# Editing a nanobody against an ATP-cone domain-containing protein

The target is an ATP-cone domain-containing protein: MEQTKYVVKRRNHAHLYDERKVYGSAYAACYVVMLNHRACEKIANKVTKNITTLVHKKKTISSTEIFHHVIRELKKHNKNAAFMYETHRDIA

The starting nanobody, numbered sequentially along its chain: QVQLVESGGGLVQAGGSLRLSCAASERTDSIKVMGWFRQAPGKEREFVAAIKLSDGRTDYADSVKGRFTISRDNNKNTISLQMNSLKPEDTAVYYCAASFGGRDSYFGGFKMHWGQGTQVTVSS

Predicted starting complex, target first:
């Protein structure tokens, strides 16, 4: 069975899923609310693993779906980081 | 490039109030969030409060919730922090910060810009 490799943006444009983008955004959100390096890595790793598992279960997934799932995962660890992630994304 | 100017710091008695202000040097839709951080002597900088400029949603550190209120003006280039019921533990340099969103819809880059800080001292 083929796992989801594509993130669908508006108007039929698709990009390959890149888990590094999820990791980087989650890490940055934790960093800007002053979590230490170890906590940032731990949370970013857990969020990335959970999101990547979700993405692999679907043929396609929208960037908006990824966005909302990342917010939910971050809230489990740090609500201030989740706020920063949610408020810094430029939603087209 | 944005410059942030804080004002309103000073000396106040415990139980008192102070209002900080921060102005961004220019209006820009690219600033997504403004907020306040603080650093007490010998401690690391910590998050205090943030506000999303477009819709006014706010977030607070647990240590200040219910005592501090962040707000924005109608032009979205000035924020304020109303600090009530101040405690000696609130003594710190308070930094205004502005944060920009990234271009990718699910992977945002954060770039923080900092003011120079304003001293708040709460005496017992």
């Amino acid at each position: 069975m083929e796992q989801t490799k594509y993130v669908v943006k508006r108007r039929n444009h698709a990009h390959l899923y890149d888990e590094r983008k999820v990791y980087g955004s989650a890490y940055a959100a934790c960093y800007v609310v002053m979590l230490n390096h170890r906590a940032c890595e731990k949370i970013a790793n857990k969020v990335t693993k959970n999101i990547t598992t979700l993405v692999h279960k679907k043929k396609t997934i929208s960037s908006t779906e990824i966005f909302h799932h990342v917010i939910r995962e971050l809230k489990k660890h740090n609500k201030n980081a989740a706020f920063m992630y949610e408020t810094h994304r430029d939603i087209a | 490039q944005v410059q942030l100017v804080e004002s309103g710091g000073g000396l106040v008695q415990a139980g008192g109030s102070l209002r900080l202000s921060c102005a961004a040097s220019e209006r820009t839709d690219s600033i997504k969030v403004m907020g306040w951080f603080r650093q007490a002597p010998g401690k690391e900088r910590e998050f205090v409060a943030a506000i999303k400029l477009s819709d006014g949603r706010t977030d607070y550190a647990d240590s200040v919730k219910g005592r501090f209120t962040i707000s924005r003006d109608n032009n979205k280039n000035t924020i304020s922090l109303q600090m009530n019921s101040l405690k000696p533990e609130d003594t710190a340099v308070y930094y205004c910060a502005a944060s920009f969103g990234g271009r990718d819809s699910y992977f945002g880059g954060f770039k923080m810009h900092w003011g120079q800080g304003t001293q708040v001292t709460v005496s017992s």

All structures and effects described here come from computational prediction and assessment of the interface, not from measurement.

## V33S and D59N

Q: What happens when the binder takes V33S in CDR1 and D59N in CDR2?

A: The pair is predicted to impair binding. Binder Val33 packs on target Thr87 and His88, whereas the smaller serine reaches only Thr87. Asn59 keeps the aspartate's hydrogen bond to target Asn80 and its contact with Phe83, but stops packing on Asn80. Thinner packing may be the cost, though neither edit is isolated. The starting sequence remains the working design.

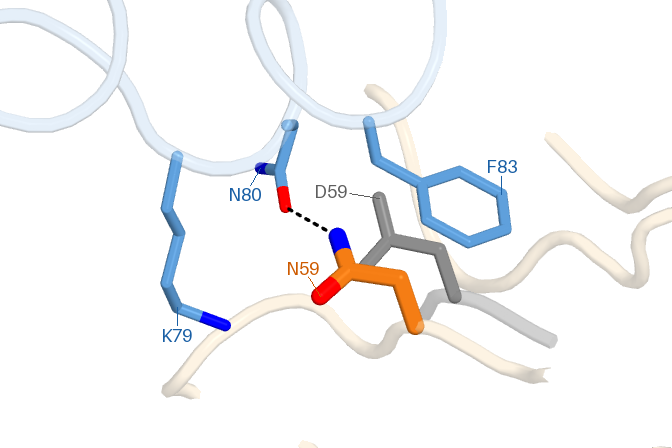
D59N is shown near target Lys79, Asn80 and Phe83, with the old side chain gray, the new one orange and target residues blue. These views use one predicted model apiece and draw its polar contacts as dashes; only those that persist from model to model count as bonds in the text.

## A50Y

Q: How does the binder respond to A50Y in CDR2?

A: Predicted binding is greatly reduced. Binder Ala50 rests against Phe83 on a target helix. The tyrosine mutant cannot be placed reliably, so its contacts are unknown, but a large ring plausibly crowds a space that suits a methyl group. Alanine stays.

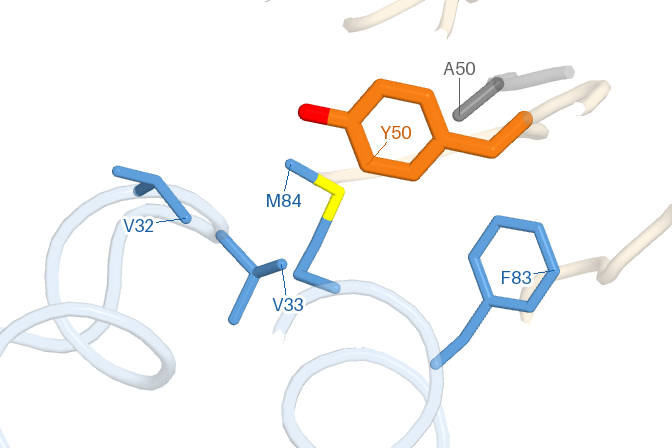
A50Y is shown with target Val32, Val33, Phe83 and Met84.

## V33E

Q: What does V33E do in the binder's CDR1?

A: It is predicted to destabilize the complex severely, and no dependable pose emerges. The valine lies against target Thr87 and His88, where a carboxylate would probably shed water without adequate compensation. Together with the serine mutant, this suggests a preference for a compact nonpolar group, and valine is retained.

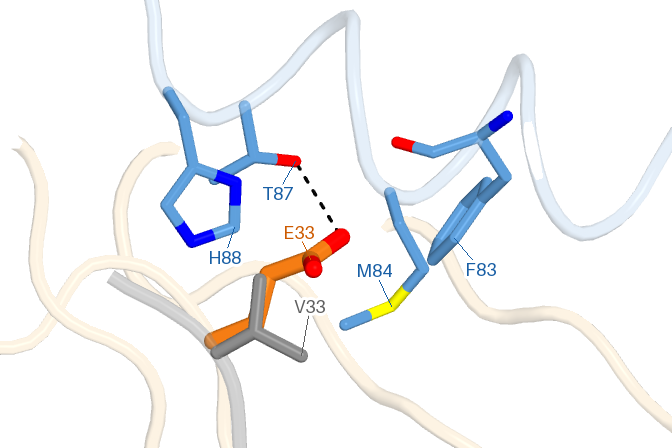
V33E is shown with target Phe83, Met84, Thr87 and His88.

## G101Q

Q: What follows from G101Q in the binder's CDR3?

A: Predicted binding is essentially unchanged. The glycine only grazes target His88, while glutamine hydrogen-bonds to that residue's backbone and packs on Asp90. Meanwhile, binder Lys32 loses its salt bridge to target Asp90, and binder Gly102 its backbone hydrogen bond to His88. Gains and losses appear to cancel, and the edit is not kept.

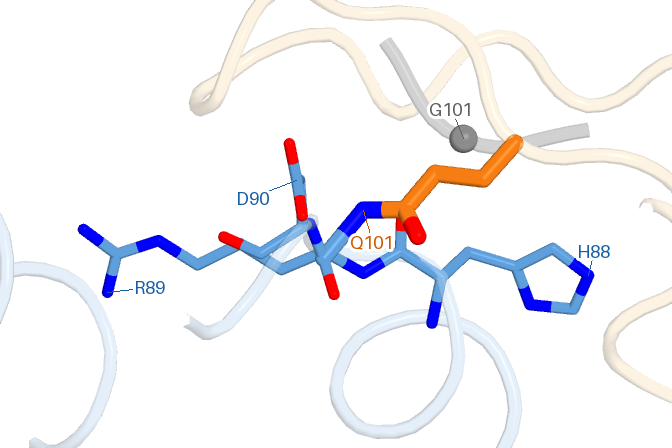
G101Q is shown with target His88, Arg89 and Asp90.

## K52R

Q: How does the complex fare with K52R in the binder's CDR2?

A: This edit is predicted to improve binding. Lysine packs only on target Thr87. Arginine lies along Phe83, Glu86 and Thr87, forming a salt bridge with Glu86 and a hydrogen bond to Thr87. Its broad guanidinium group seems to suit this partly aromatic, partly polar helix face, despite some lost binder contacts with target His88 and Asp90. K52R enters the working design.

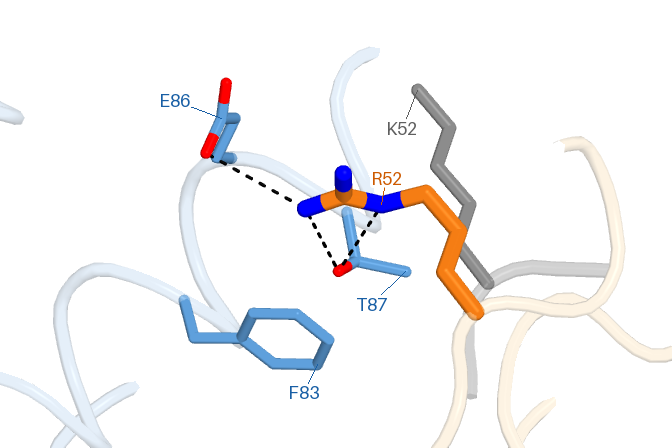
K52R is shown with target Phe83, Glu86 and Thr87.

## A50F

Q: With Arg52 in place, what is the effect of A50F in the binder?

A: Predicted binding falls sharply. Alanine now just brushes target Phe83 and Met84, and phenylalanine packs on both, plus target Val33. However, binder Arg52 loses contact with Phe83, binder Asp59 stops packing on Asn80, and binder Tyr60 loses its backbone hydrogen bond to Asn80. The ring probably wedges its neighbors away from the helix, so it is rejected.

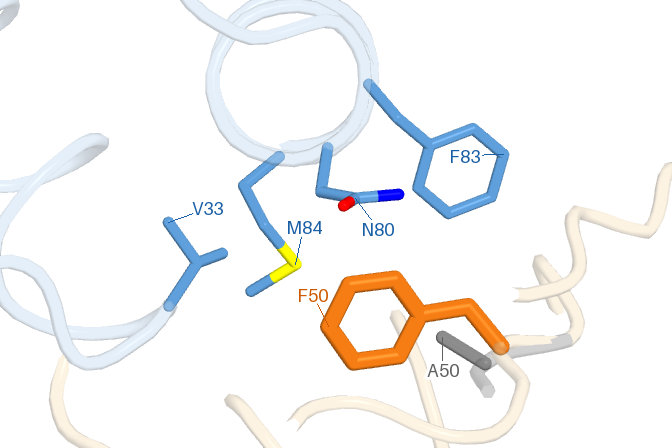
A50F is shown with target Val33, Asn80, Phe83 and Met84.

## R57D, T58W and F100L

Q: What comes of combining R57D and T58W in the binder's CDR2 with F100L in CDR3?

A: The combination is predicted to impair binding heavily. Binder Arg57 forms a salt bridge with target Glu86, which aspartate loses while bringing a like charge nearby. Trp58, like threonine, hardly reaches target Phe83, and Leu100 gives up the phenylalanine's faint contact with target His88. Charge reversal is the likeliest cause, although it is not tested alone. None of the edits is kept.

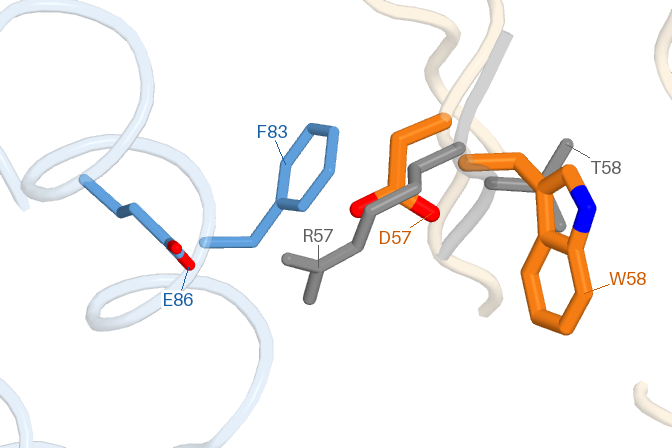
R57D and T58W are shown with target Phe83 and Glu86.

## F107K

Q: What does F107K in the binder's CDR3 do to the complex?

A: Predicted binding stays about level. Phenylalanine packs on target Lys21 and Ser25, while lysine finds no consistent partner. The ring's contacts therefore seem to contribute little. The working design is unaltered.

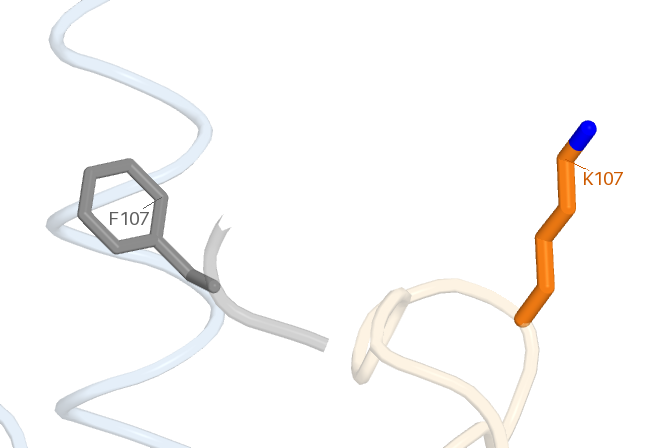
F107K is shown with the old binder laid onto the new pose and no target residue near enough to draw.

## K32E, T58I and S105L

Q: How does a mutant with K32E, T58I and S105L, spread across the binder's CDRs, perform?

A: It is predicted to destabilize the complex greatly. Beforehand, binder Lys32 packs on target His88, Thr58 skims target Phe83, and Ser105 has no lasting contact. The mutant's pose is too uncertain to read. Glutamate might be repelled by target Asp90, or leucine might crowd CDR3, but the effects cannot be separated. The edits are discarded.

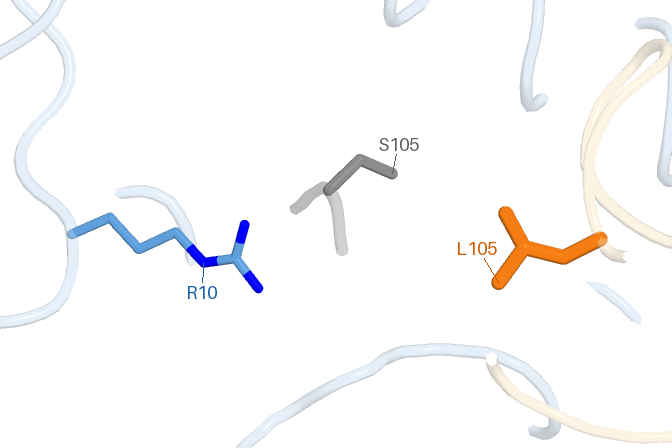
S105L is shown near target Arg10, with the mutant laid onto the earlier design's pose.

## A50V

Q: What is the result of A50V in the binder's CDR2?

A: Predicted binding is reduced, though less than with the aromatic replacements. Valine packs on target Phe83, which alanine only brushes, but binder Phe110 loses contact with target Ala29. Every larger residue tried here does worse, suggesting that a small side chain lets the surrounding surfaces settle together. Ala50 remains.

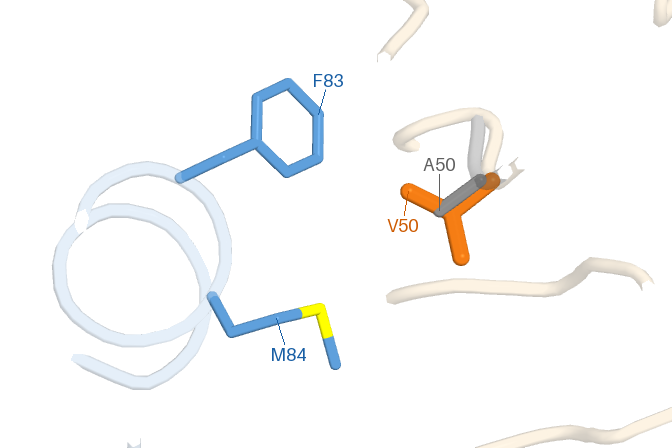
A50V is shown with target Phe83 and Met84.

## R103Y and G108V

Q: What happens when the binder's CDR3 receives R103Y and G108V?

A: Together they are predicted to stabilize the complex. Arg103 scarcely meets target Asp90, whereas tyrosine packs on Arg89 and Asp90 in the target's loop. Gly108 only grazes target Ser25, but valine makes a backbone hydrogen bond to it and packs on Tyr85 and His88. Binder Tyr106 also gains contacts with target Tyr17 and Asp18.

Fuller CDR3 packing probably outweighs the loss of binder Arg52's salt bridge, hydrogen bond and Phe83 contact. Neither edit can be credited alone, and both join the working design.

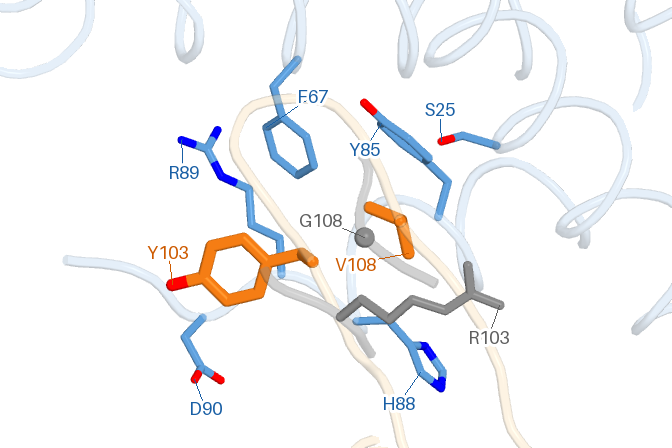
G108V and R103Y are shown with target Ser25, Phe67, Tyr85, His88, Arg89 and Asp90.

## F100T, S105G and F107Y

Q: How do F100T, S105G and F107Y act together in the binder's CDR3?

A: Predicted binding is improved, although the local contacts do not explain why. Thr100 loses the phenylalanine's marginal contact with target His88. Gly105 keeps the serine's backbone hydrogen bond to target Arg89, and Tyr107 packs on target Lys21 as phenylalanine does. Farther away, binder Asp62 gains a salt bridge with target Lys79, perhaps through a small shift in pose. All three edits are carried forward.

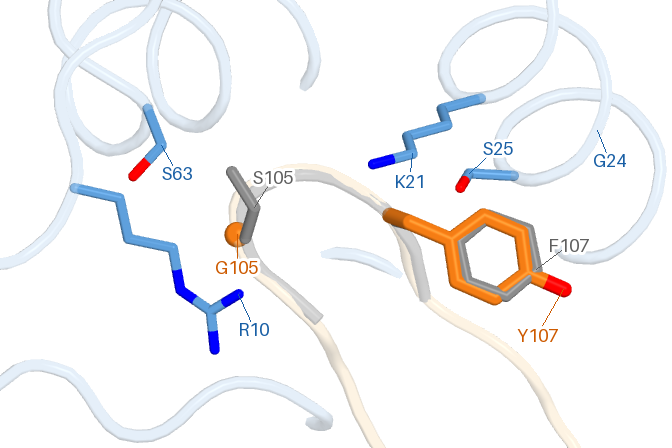
S105G and F107Y are shown with target Arg10, Lys21, Gly24, Ser25 and Ser63.

## T58F and V108Q

Q: What is the effect of pairing T58F in the binder's CDR2 with V108Q in CDR3?

A: This mutant is predicted to impair binding. Position 58 remains at the fringe of target Phe83. Gln108 preserves the valine's contacts with target Ser25 and Tyr85, but trades His88 for packing on Arg89 and a hydrogen bond to its backbone. Binder Tyr103 stops packing on Arg89. A compact nonpolar group may fit position 108 better, though T58F could also contribute. Neither edit is adopted.

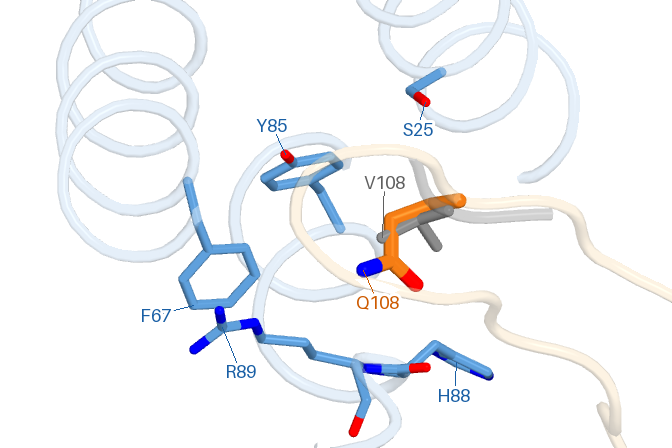
V108Q is shown with target Ser25, Phe67, Tyr85, His88 and Arg89.

## K32T

Q: What does K32T in the binder's CDR1 bring?

A: Predicted binding hardly moves. Threonine packs on target His88 just as lysine does, and binder Arg52 gains a hydrogen bond to the backbone of target Thr87. A positive charge seems dispensable here, but the working design keeps Lys32.

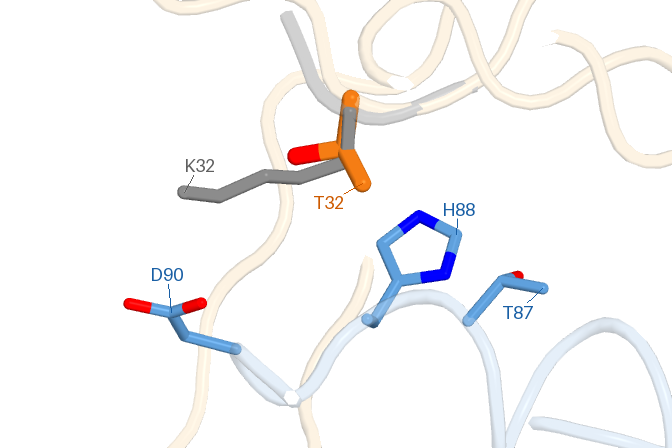
K32T is shown with target Thr87, His88 and Asp90.

## G102T, Y106L and V108E

Q: How does the binder fare with G102T, Y106L and V108E in CDR3?

A: Predicted binding drops steeply, and the model finds no trustworthy pose. In the working design, Gly102 lightly touches target His88, Val108 packs on Tyr85 and His88, and Tyr106 nestles among target Tyr17, Lys21, Val22, Ser63, Ile66 and Phe67. Leucine would probably underfill that pocket, glutamate would put charge against aromatic rings, and threonine could restrict the loop. Any of these may matter, and all are left out.

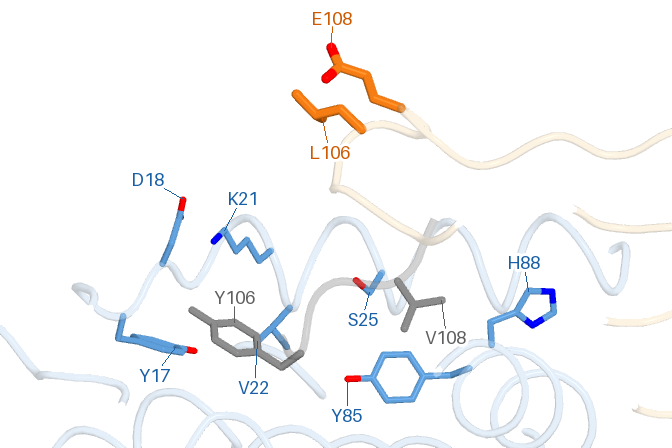
Y106L and V108E are shown on the earlier design's pose, with target Tyr17, Asp18, Lys21, Val22, Ser25, Tyr85 and His88.

## R57L and F110L

Q: What results from R57L in the binder's CDR2 alongside F110L in CDR3?

A: The pair is predicted to destabilize the complex markedly. Leu57 still packs on target Phe83 but loses the arginine's packing and salt bridge with Glu86. Leu110 retains the phenylalanine's contacts with target Ala28, Ala29, Val32 and His88, yet no longer reaches Met84. Both losses could contribute, and the working design stands.

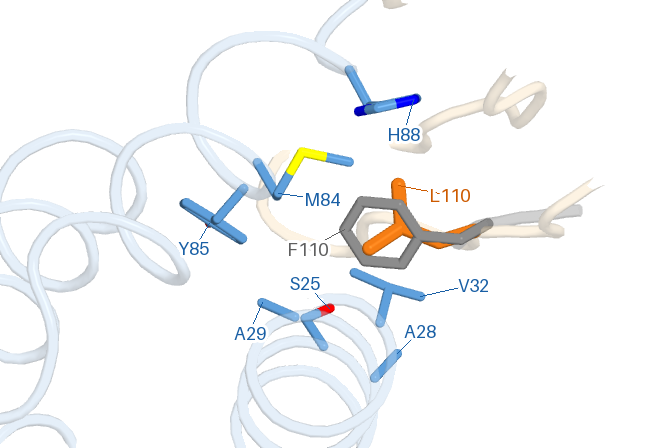
F110L is shown with target Ser25, Ala28, Ala29, Val32, Met84, Tyr85 and His88.

## The final design

The best design carries K52R, F100T, R103Y, S105G, F107Y and G108V, and its predicted binding is far better than the starting nanobody's.

Its sequence is: QVQLVESGGGLVQAGGSLRLSCAASERTDSIKVMGWFRQAPGKEREFVAAIRLSDGRTDYADSVKGRFTISRDNNKNTISLQMNSLKPEDTAVYYCAASTGGYDGYYVGFKMHWGQGTQVTVSS

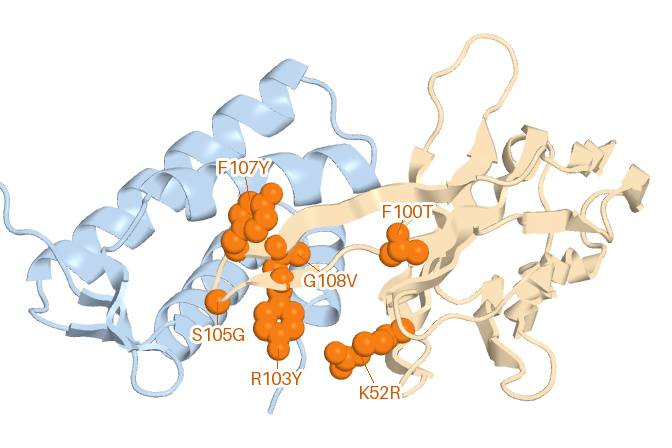
The whole final complex is shown with the target pale blue, the binder pale orange and the side chains that differ from the start as orange spheres.

## What this target wants from a binder

The predictions favor a CDR3 that fits aromatic and compact nonpolar side chains against the target's helices. Binder Tyr106 occupies the pocket around target Val22, Ile66 and Phe67, Phe110 covers Ala28, Val32 and Met84, Val108 meets Tyr85 and His88, and Tyr103 lies on Arg89 and Asp90. These preferences are inferred from contacts and combined edits.

Along the target helix from Lys79 to His88, the predictions favor alanine at binder position 50, valine at 33 and arginine at 52, each supported by a single edit. They also support keeping binder Arg57 opposite target Glu86, with binder Asp59 and Asp62 pairing with target Lys79. Binder positions 32, 101 and 107 tolerate some change.

The clearest things to avoid are bulk at binder position 50 and glutamate at 33. Mutants that remove Arg57, shrink Tyr106 or Phe110, make position 108 polar or enlarge Thr58 also have poorer predicted binding, though always in combination with other edits. Added contacts appear to help only when the rest of the interface stays well seated.